The target was the quinol monooxygenase YgiN from Eubacteriales.

Target sequence: MIIDLIKFTAKTDCIDSAIRAMKTQTAQNRRDEGCLMSHVFQSGRNPAELYMLLGWENREALEKHLAAPHDAEFRADMDDKIAGPPEFFDWTQLV

Starting nanobody, numbered sequentially along the chain: EVQLVESGGGLVQAGGSLRLSCAASGSTFGTLVSGWYRQAPGKQRVVVASITPSGISGYSNSVKGRFTISRDNAKNTVYLQMNSLKPEDTAVYYCWLLKEGWETYWGQGTQVTVSS

This is the structural model for those sequences.
Amino acid sequence: MIIDLIKFTAKTDCIDSAIRAMKTQTAQNRRDEGCLMSHVFQSGRNPAELYMLLGWENREALEKHLAAPHDAEFRADMDDKIAGPPEFFDWTQLV
Amino acid sequence: EVQLVESGGGLVQAGGSLRLSCAASGSTFGTLVSGWYRQAPGKQRVVVASITPSGISGYSNSVKGRFTISRDNAKNTVYLQMNSLKPEDTAVYYCWLLKEGWETYWGQGTQVTVSS
Repeated sequence: MIIDLIKFTAKTDCIDSAIRAMKTQTAQNRRDEGCLMSHVFQSGRNPAELYMLLGWENREALEKHLAAPHDAEFRADMDDKIAGPPEFFDWTQLV
Repeated sequence: EVQLVESGGGLVQAGGSLRLSCAASGSTFGTLVSGWYRQAPGKQRVVVASITPSGISGYSNSVKGRFTISRDNAKNTVYLQMNSLKPEDTAVYYCWLLKEGWETYWGQGTQVTVSS
């Protein structure tokens, strides 16, 4: 399983709209072939810090997701709602 | 730094065809997802098509079956073959390149005008 963790820092006045965009993307991700998990989390200490956790069956599933129109639409929708570039984490599942 | 130059736009009658090209500068083109957006006057930019380094492509519903995206990694070029063109396809077409999952590079655009 390929794990993809992404941290978004929303602009203070865009937290609710960023959450809404991420919820929409999560629902669409779960329909992508080979999506094993898609979850959104909000930091309890800083409500502007939002996380998306994705799991893909293999590299081909991840590439199909990256080519999907809804992924390009999500990036365009989020771009004016975040305070800076998202942080990407390359993780390997150990257990 | 990556620079993108679109070409191949123009005026065409409905039902006609055009082939757009996007040349990228930079040695990393072959590892990056690429695609096309379009923007009609007074409207928001919308997704047209995208293609992965391995050649997996995706299309918006409005162009599926009429447009074909392809790439030539040796030439650092992505193409959009547009067939059965309709007046609603009239827009400025922008090539894009996705670096590191989010950072997007854009060209200046090429005008496509479809007359009825």

All structures and binding outcomes described here were predicted by computer, and none was measured.

The first candidate, F29D+L98I, was superior to the starting nanobody by the score. Binder position 29, in CDR1, made no lasting target contact as either residue, while position 98, in CDR3, lay against target R75 both before and after. In CDR2, I56 gained contacts with target E60 and E63, and T52 lost its contact with target A67. Replacing an unengaged aromatic ring with aspartate may have helped, but neither mutation could be credited alone. This design became the current lead.

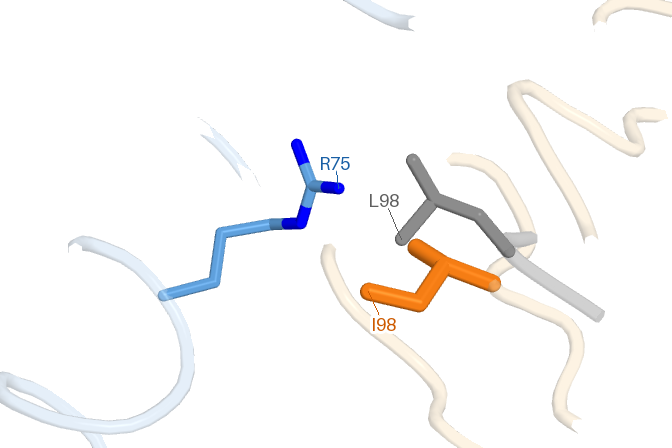
L98I beside target R75, with the old side chain in gray, the new one in orange and target residues in blue. Each close-up shows one of several predicted models, with close polar atoms joined by dashes; some don't hold up in repeat predictions, and the text doesn't count them.

L32M+S50F was far inferior to the current lead by the score. Binder L32 had only grazed target L66, and S50, in CDR2, had rested on the helical target residue A67. The candidate had no reliable predicted pose, so its new contacts were unknown. A serine against an alanine suggested a close fit with little room for a phenyl ring.

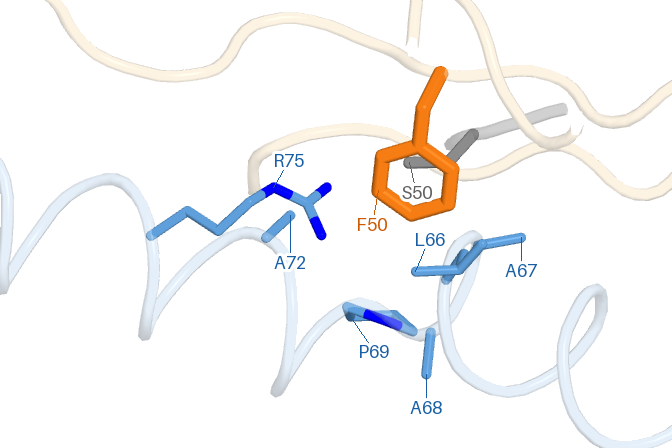
S50F with target L66, A67, A68, P69, A72 and R75.

With I56R+S57N, the score was far inferior. Binder I56 had lain across E60, E63 and K64 on a target helix, while S57 had brushed target A67. No dependable binding mode emerged. Arginine might seem suited to two glutamates, but it would also bring positive charge near the lysine. Charged side chains have nonpolar stems, and isoleucine may have covered these better.

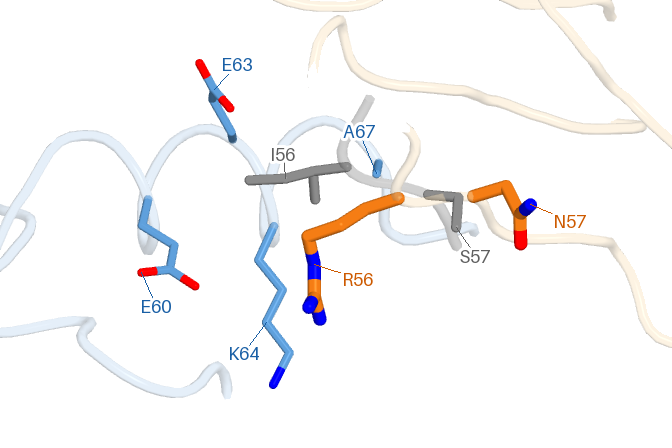
I56R+S57N with target E60, E63, K64 and A67.

S50K+S54A+G101P also proved far inferior by the score. In the current lead, S50 sat on target A67, S54 hydrogen-bonded to target E63, and G101 in CDR3 lightly touched target P85, P86 and F88. The candidate could not be placed with confidence. Crowding by lysine, loss of the serine hydroxyl and stiffening of the loop by proline were all possible causes.

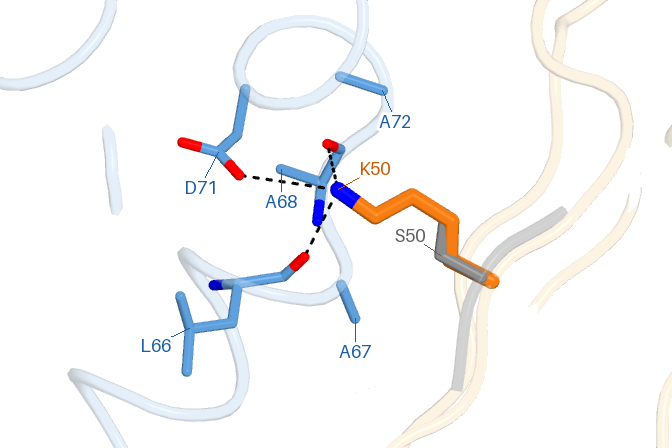
S50K with target L66, A67, A68, D71 and A72.

S57T+I98L was superior by the score and became the current lead. Binder T57 skimmed target A67 just as serine had, and the restored L98 still lay against target R75. The contacts did not explain the gain. Since both leucine and isoleucine at 98 had now appeared in an improved design, either seemed able to cover the stem of that arginine.

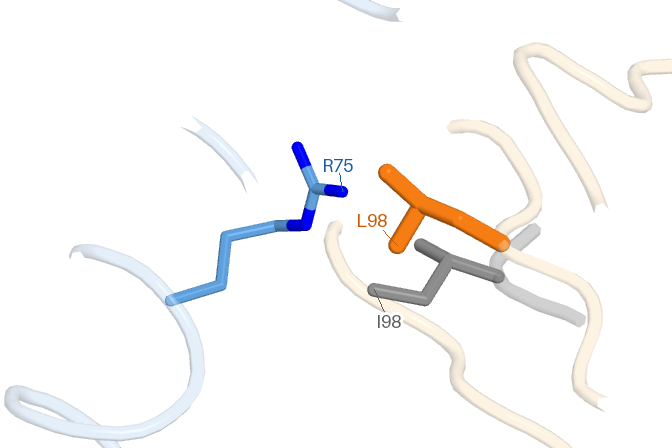
I98L beside target R75.

The score for I56V+G58D was far inferior to that of the current lead. Binder I56 had spanned target E60, E63 and K64, and G58 had just reached target A67. The new pose was too uncertain to read. Valine may have been too short to cover the patch, or aspartate may have forced bulk and charge into a space that suited glycine.

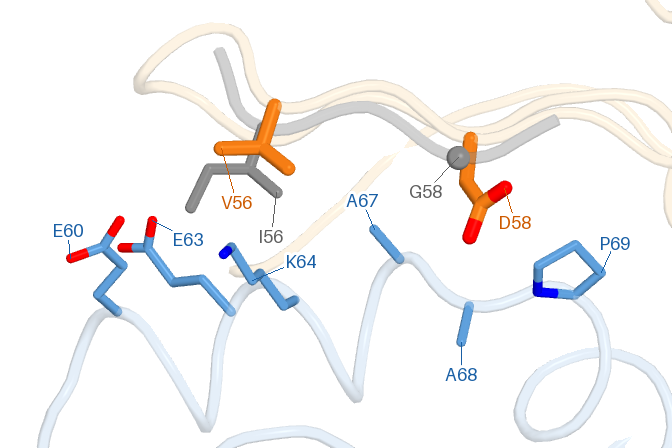
I56V+G58D with target E60, E63, K64, A67, A68 and P69.

S50D+I56N was likewise far inferior by the score. It altered the binder's contact with target A67 and its cover over target E60, E63 and K64, and it yielded no trustworthy pose. Burying aspartate against alanine would be costly, and asparagine offers little nonpolar surface. Either could have accounted for the loss.

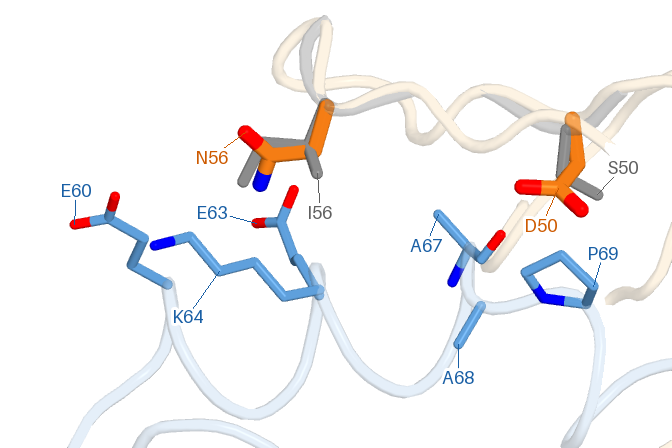
S50D+I56N laid onto the earlier design's pose, with target E60, E63, K64, A67, A68 and P69.

L32R+T52S+S54N came out far inferior by the score. Where binder L32 had only grazed target L66, R32 formed a salt bridge with target D4 and pressed against target L66 and F88. Binder S52 and N54 kept the hydrogen bonds to target E63, and N54 also packed against it. However, W102 in CDR3 lost its hydrogen bond to target D79. The contacts did not clearly explain so large a drop, and a new salt bridge was evidently no guarantee of better predicted binding.

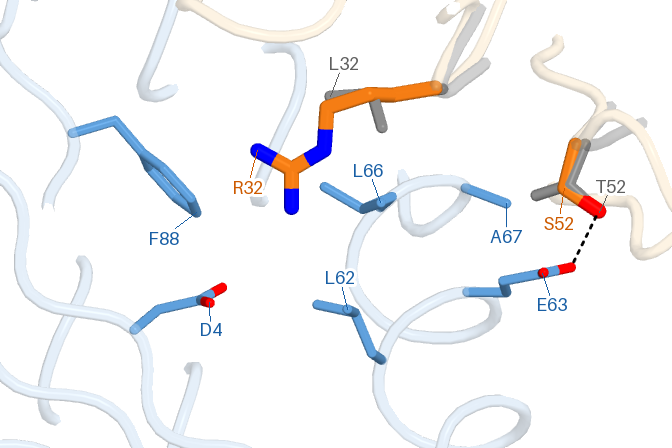
L32R+T52S with target D4, L62, E63, L66, A67 and F88.

T28I was level with the current lead by the score. Neither residue at this CDR1 position held a contact with the target, so the added nonpolar surface presumably had nothing to meet. The mutation was not kept.

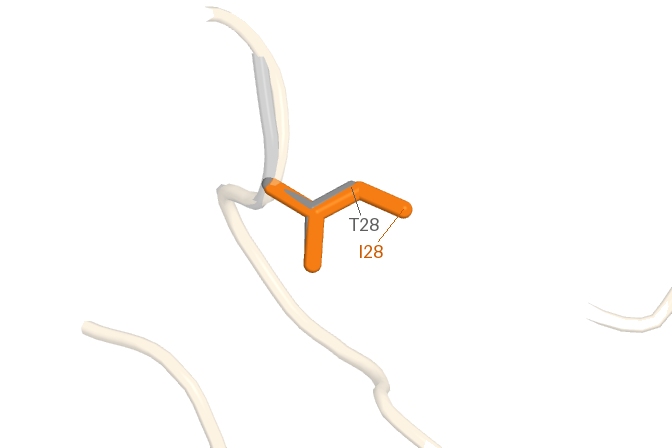
T28I, with no target residue close enough to be drawn.

By the score, S54Y+G101F was inferior. Binder Y54 leaned on target E63 but no longer made the serine's hydrogen bond. F101 packed against target F88, a strand residue that glycine had scarcely reached. The added aromatic contacts apparently failed to repay the lost hydrogen bond, the lost glycine flexibility, or both.

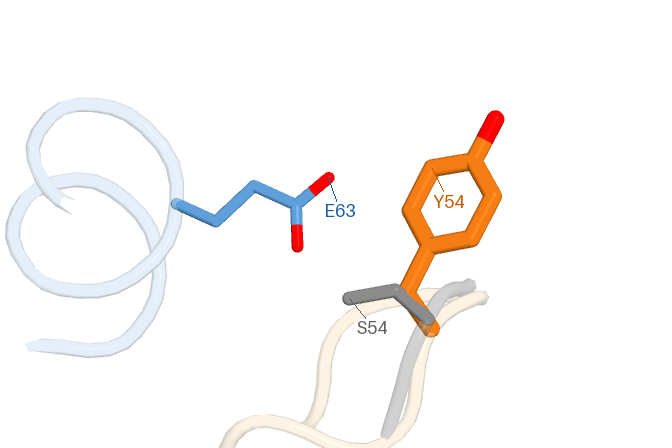
S54Y beside target E63.

The single mutation W96N was superior by the score and became the current lead. Binder W96, at the base of CDR3, had lain against target R75, whereas N96 made no persistent target contact. Framework residue Y37 also exchanged its hydrogen bond to the backbone of target A72 for a packing contact with that residue. The gain belonged to W96N even though it removed interactions. One possible reading was that the bulky ring had kept the surfaces from settling together.

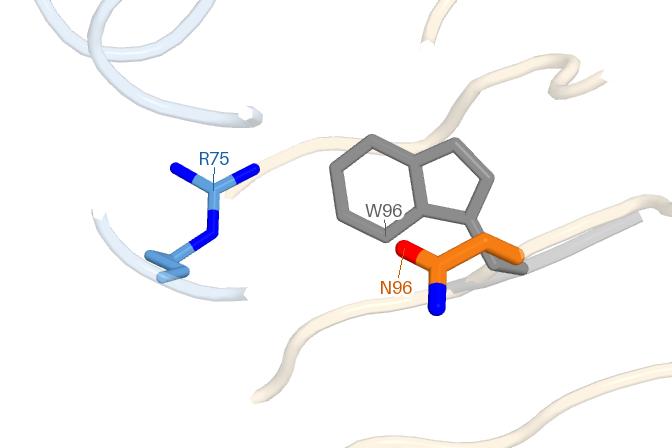
W96N beside target R75.

G101S+W102L was inferior to the current lead by the score. Binder W102 had reached target F8 and F88 on the strands, R75 and M78 in a helix, and P86 in a loop. Leucine retained only P86 and F88. Binder S101 brushed target P86 where glycine had brushed P85 and F88, and framework V47 gained a contact with target E73. The likeliest cause was that leucine could not fill the largely hydrophobic pocket, although the two mutations were not separated.

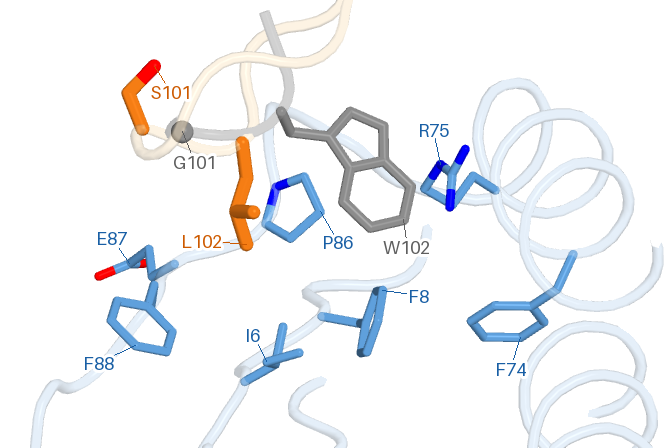
G101S+W102L with target I6, F8, F74, R75, P86, E87 and F88.

D29S+S34T left the score essentially unchanged. Both binder positions lay in CDR1, and neither engaged the target steadily before or after. The result suggested that the negative charge at 29 was not itself important. The current lead kept D29 and S34.

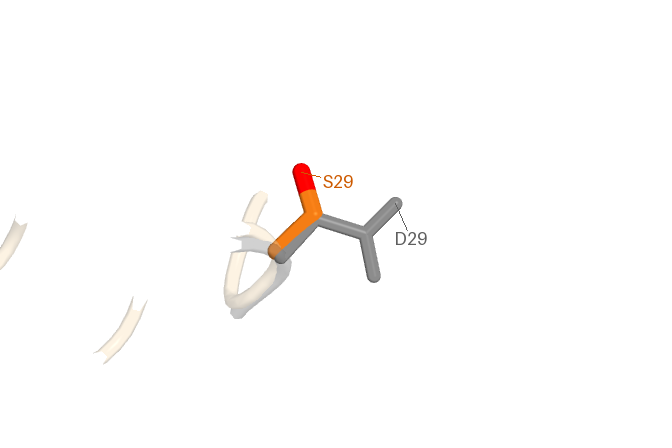
D29S, with no target residue near enough to be shown.

G101P on its own was inferior by the score. Binder G101 had lightly touched target P85 and F88, and proline made firmer contact with F88. As with phenylalanine earlier, closer packing there accompanied a poorer result. Proline restricts the backbone and may have hindered the loop that positioned the neighbouring binder W102.

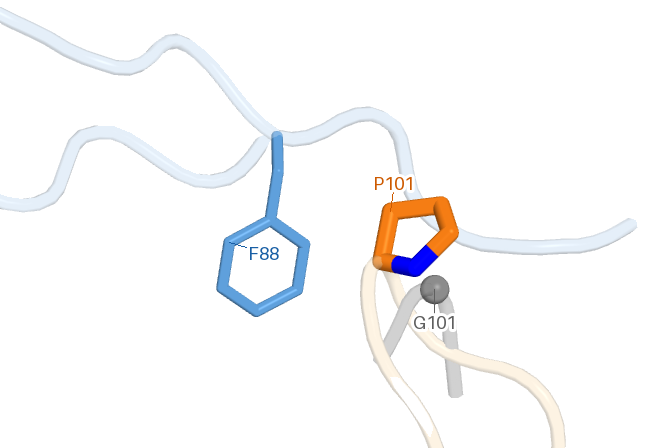
G101P beside target F88.

L32K+G101S was about equal to the current lead by the score. Binder K32 packed against target L66, which leucine had only grazed, while S101 gave up glycine's faint contacts. Binder Y37 lost its contact with target A72. Neither mutation was kept, but the tolerance of serine at 101 here pointed further toward W102L as the cause of the loss in G101S+W102L.

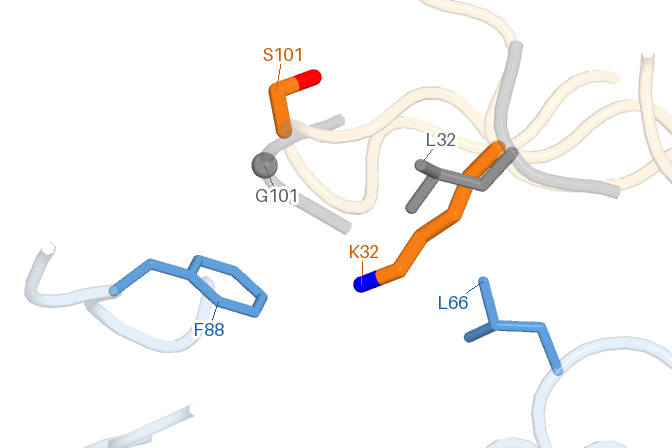
L32K+G101S with target L66 and F88.

V33T+I56F made no appreciable difference to the score. In CDR1, T33 stayed against target L66 as valine had, and binder F56 covered the same target E60, E63 and K64 as isoleucine. Binder L32 gained a contact with target L66, and Y37 lost its contact with target A72. Unlike the candidates with arginine, valine or asparagine at 56, this one held its ground, consistent with a preference for a sizeable nonpolar side chain. The current lead stayed in place.

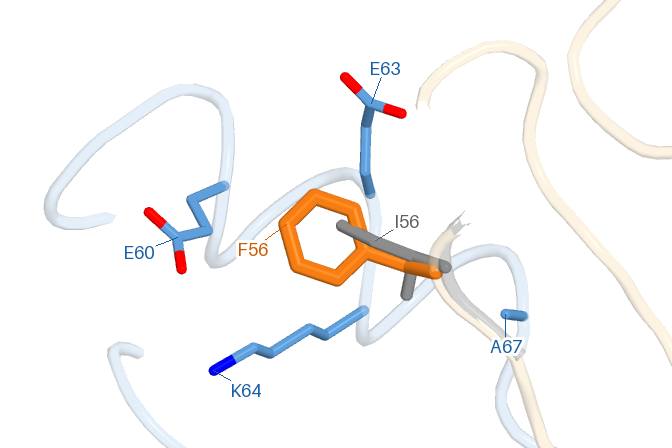
I56F with target E60, E63, K64 and A67.

V33L+L98I+G101A was superior by the score and became the current lead. Binder L33 reached both L66 and A67 on the target helix, where valine had reached only L66. I98 kept the contact with target R75, and A101 lightly touched target P85, P86 and F88. Binder W102 gained a contact with target I82, while Y37 lost its contact with target A72. Broader hydrophobic packing was a plausible explanation, though no single mutation could be credited.

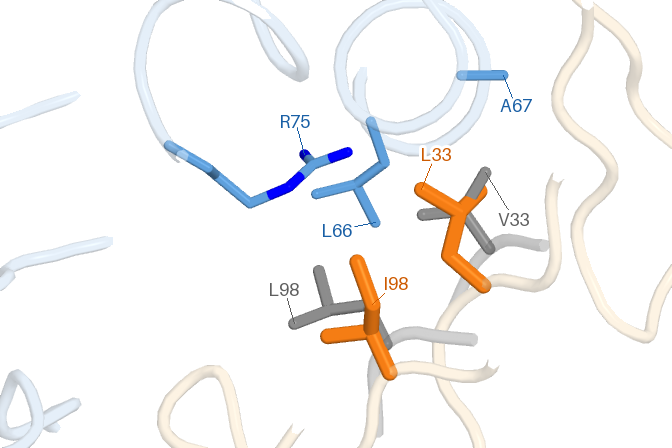
V33L+L98I with target L66, A67 and R75.

S54A+I56R+I98S was far inferior by the score. It removed the binder hydroxyl that bonded to target E63, the isoleucine over target E60, E63 and K64, and the isoleucine against target R75. No credible pose was found. With three contact residues changed together, the loss could not be assigned to any one of them.

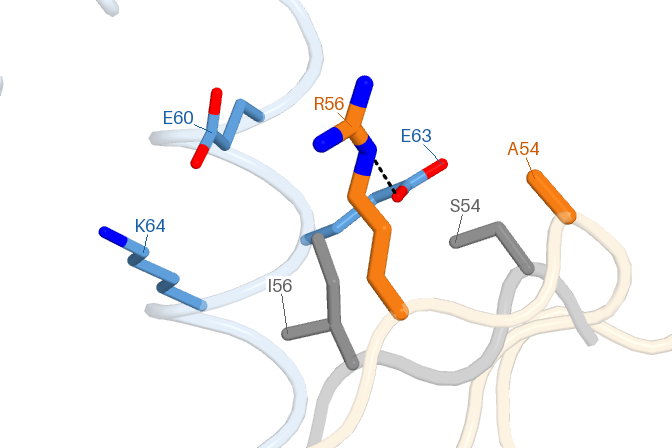
S54A+I56R with target E60, E63 and K64.

The best design overall was the one produced by V33L+L98I+G101A. It differed from the starting nanobody by F29D+V33L+S57T+W96N+L98I+G101A, was far superior to it by the score, and had a confidently predicted interface.

Final sequence: EVQLVESGGGLVQAGGSLRLSCAASGSTDGTLLSGWYRQAPGKQRVVVASITPSGITGYSNSVKGRFTISRDNAKNTVYLQMNSLKPEDTAVYYCNLIKEAWETYWGQGTQVTVSS

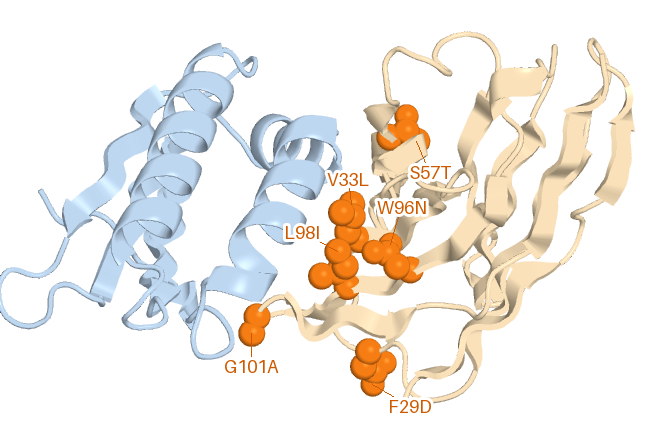
The whole final complex, with the target in pale blue, the binder in pale orange and the side chains that differ from the start as orange spheres.

Overall, the predictions favored a binder that filled one hydrophobic pocket and fitted closely along the target's helical surface. Tryptophan at binder 102 made the broadest contact, reaching target F8, F74, R75, M78, I82, P86 and F88. Beside it, glycine, alanine or serine was acceptable at 101. Isoleucine or leucine at 98 covered target R75, and asparagine was preferred to tryptophan at 96. Leucine at 33 met target L66 and A67, and framework V47 rested on target P69 and A72. In CDR2, the favored arrangement was a small serine at 50 against target A67, hydroxyls at 52 and 54 bonded to target E63, and isoleucine or phenylalanine at 56 across target E60, E63 and K64.

The predictions argued against proline at binder 101. Less certainly, because these mutations came in combinations, they also argued against bulk or charge at 50, a polar or shorter side chain at 56, replacement of S54, and a smaller residue at 102. They favored preserving this close fit over adding contacts for their own sake, since candidates with a new salt bridge or extra aromatic packing still fell behind.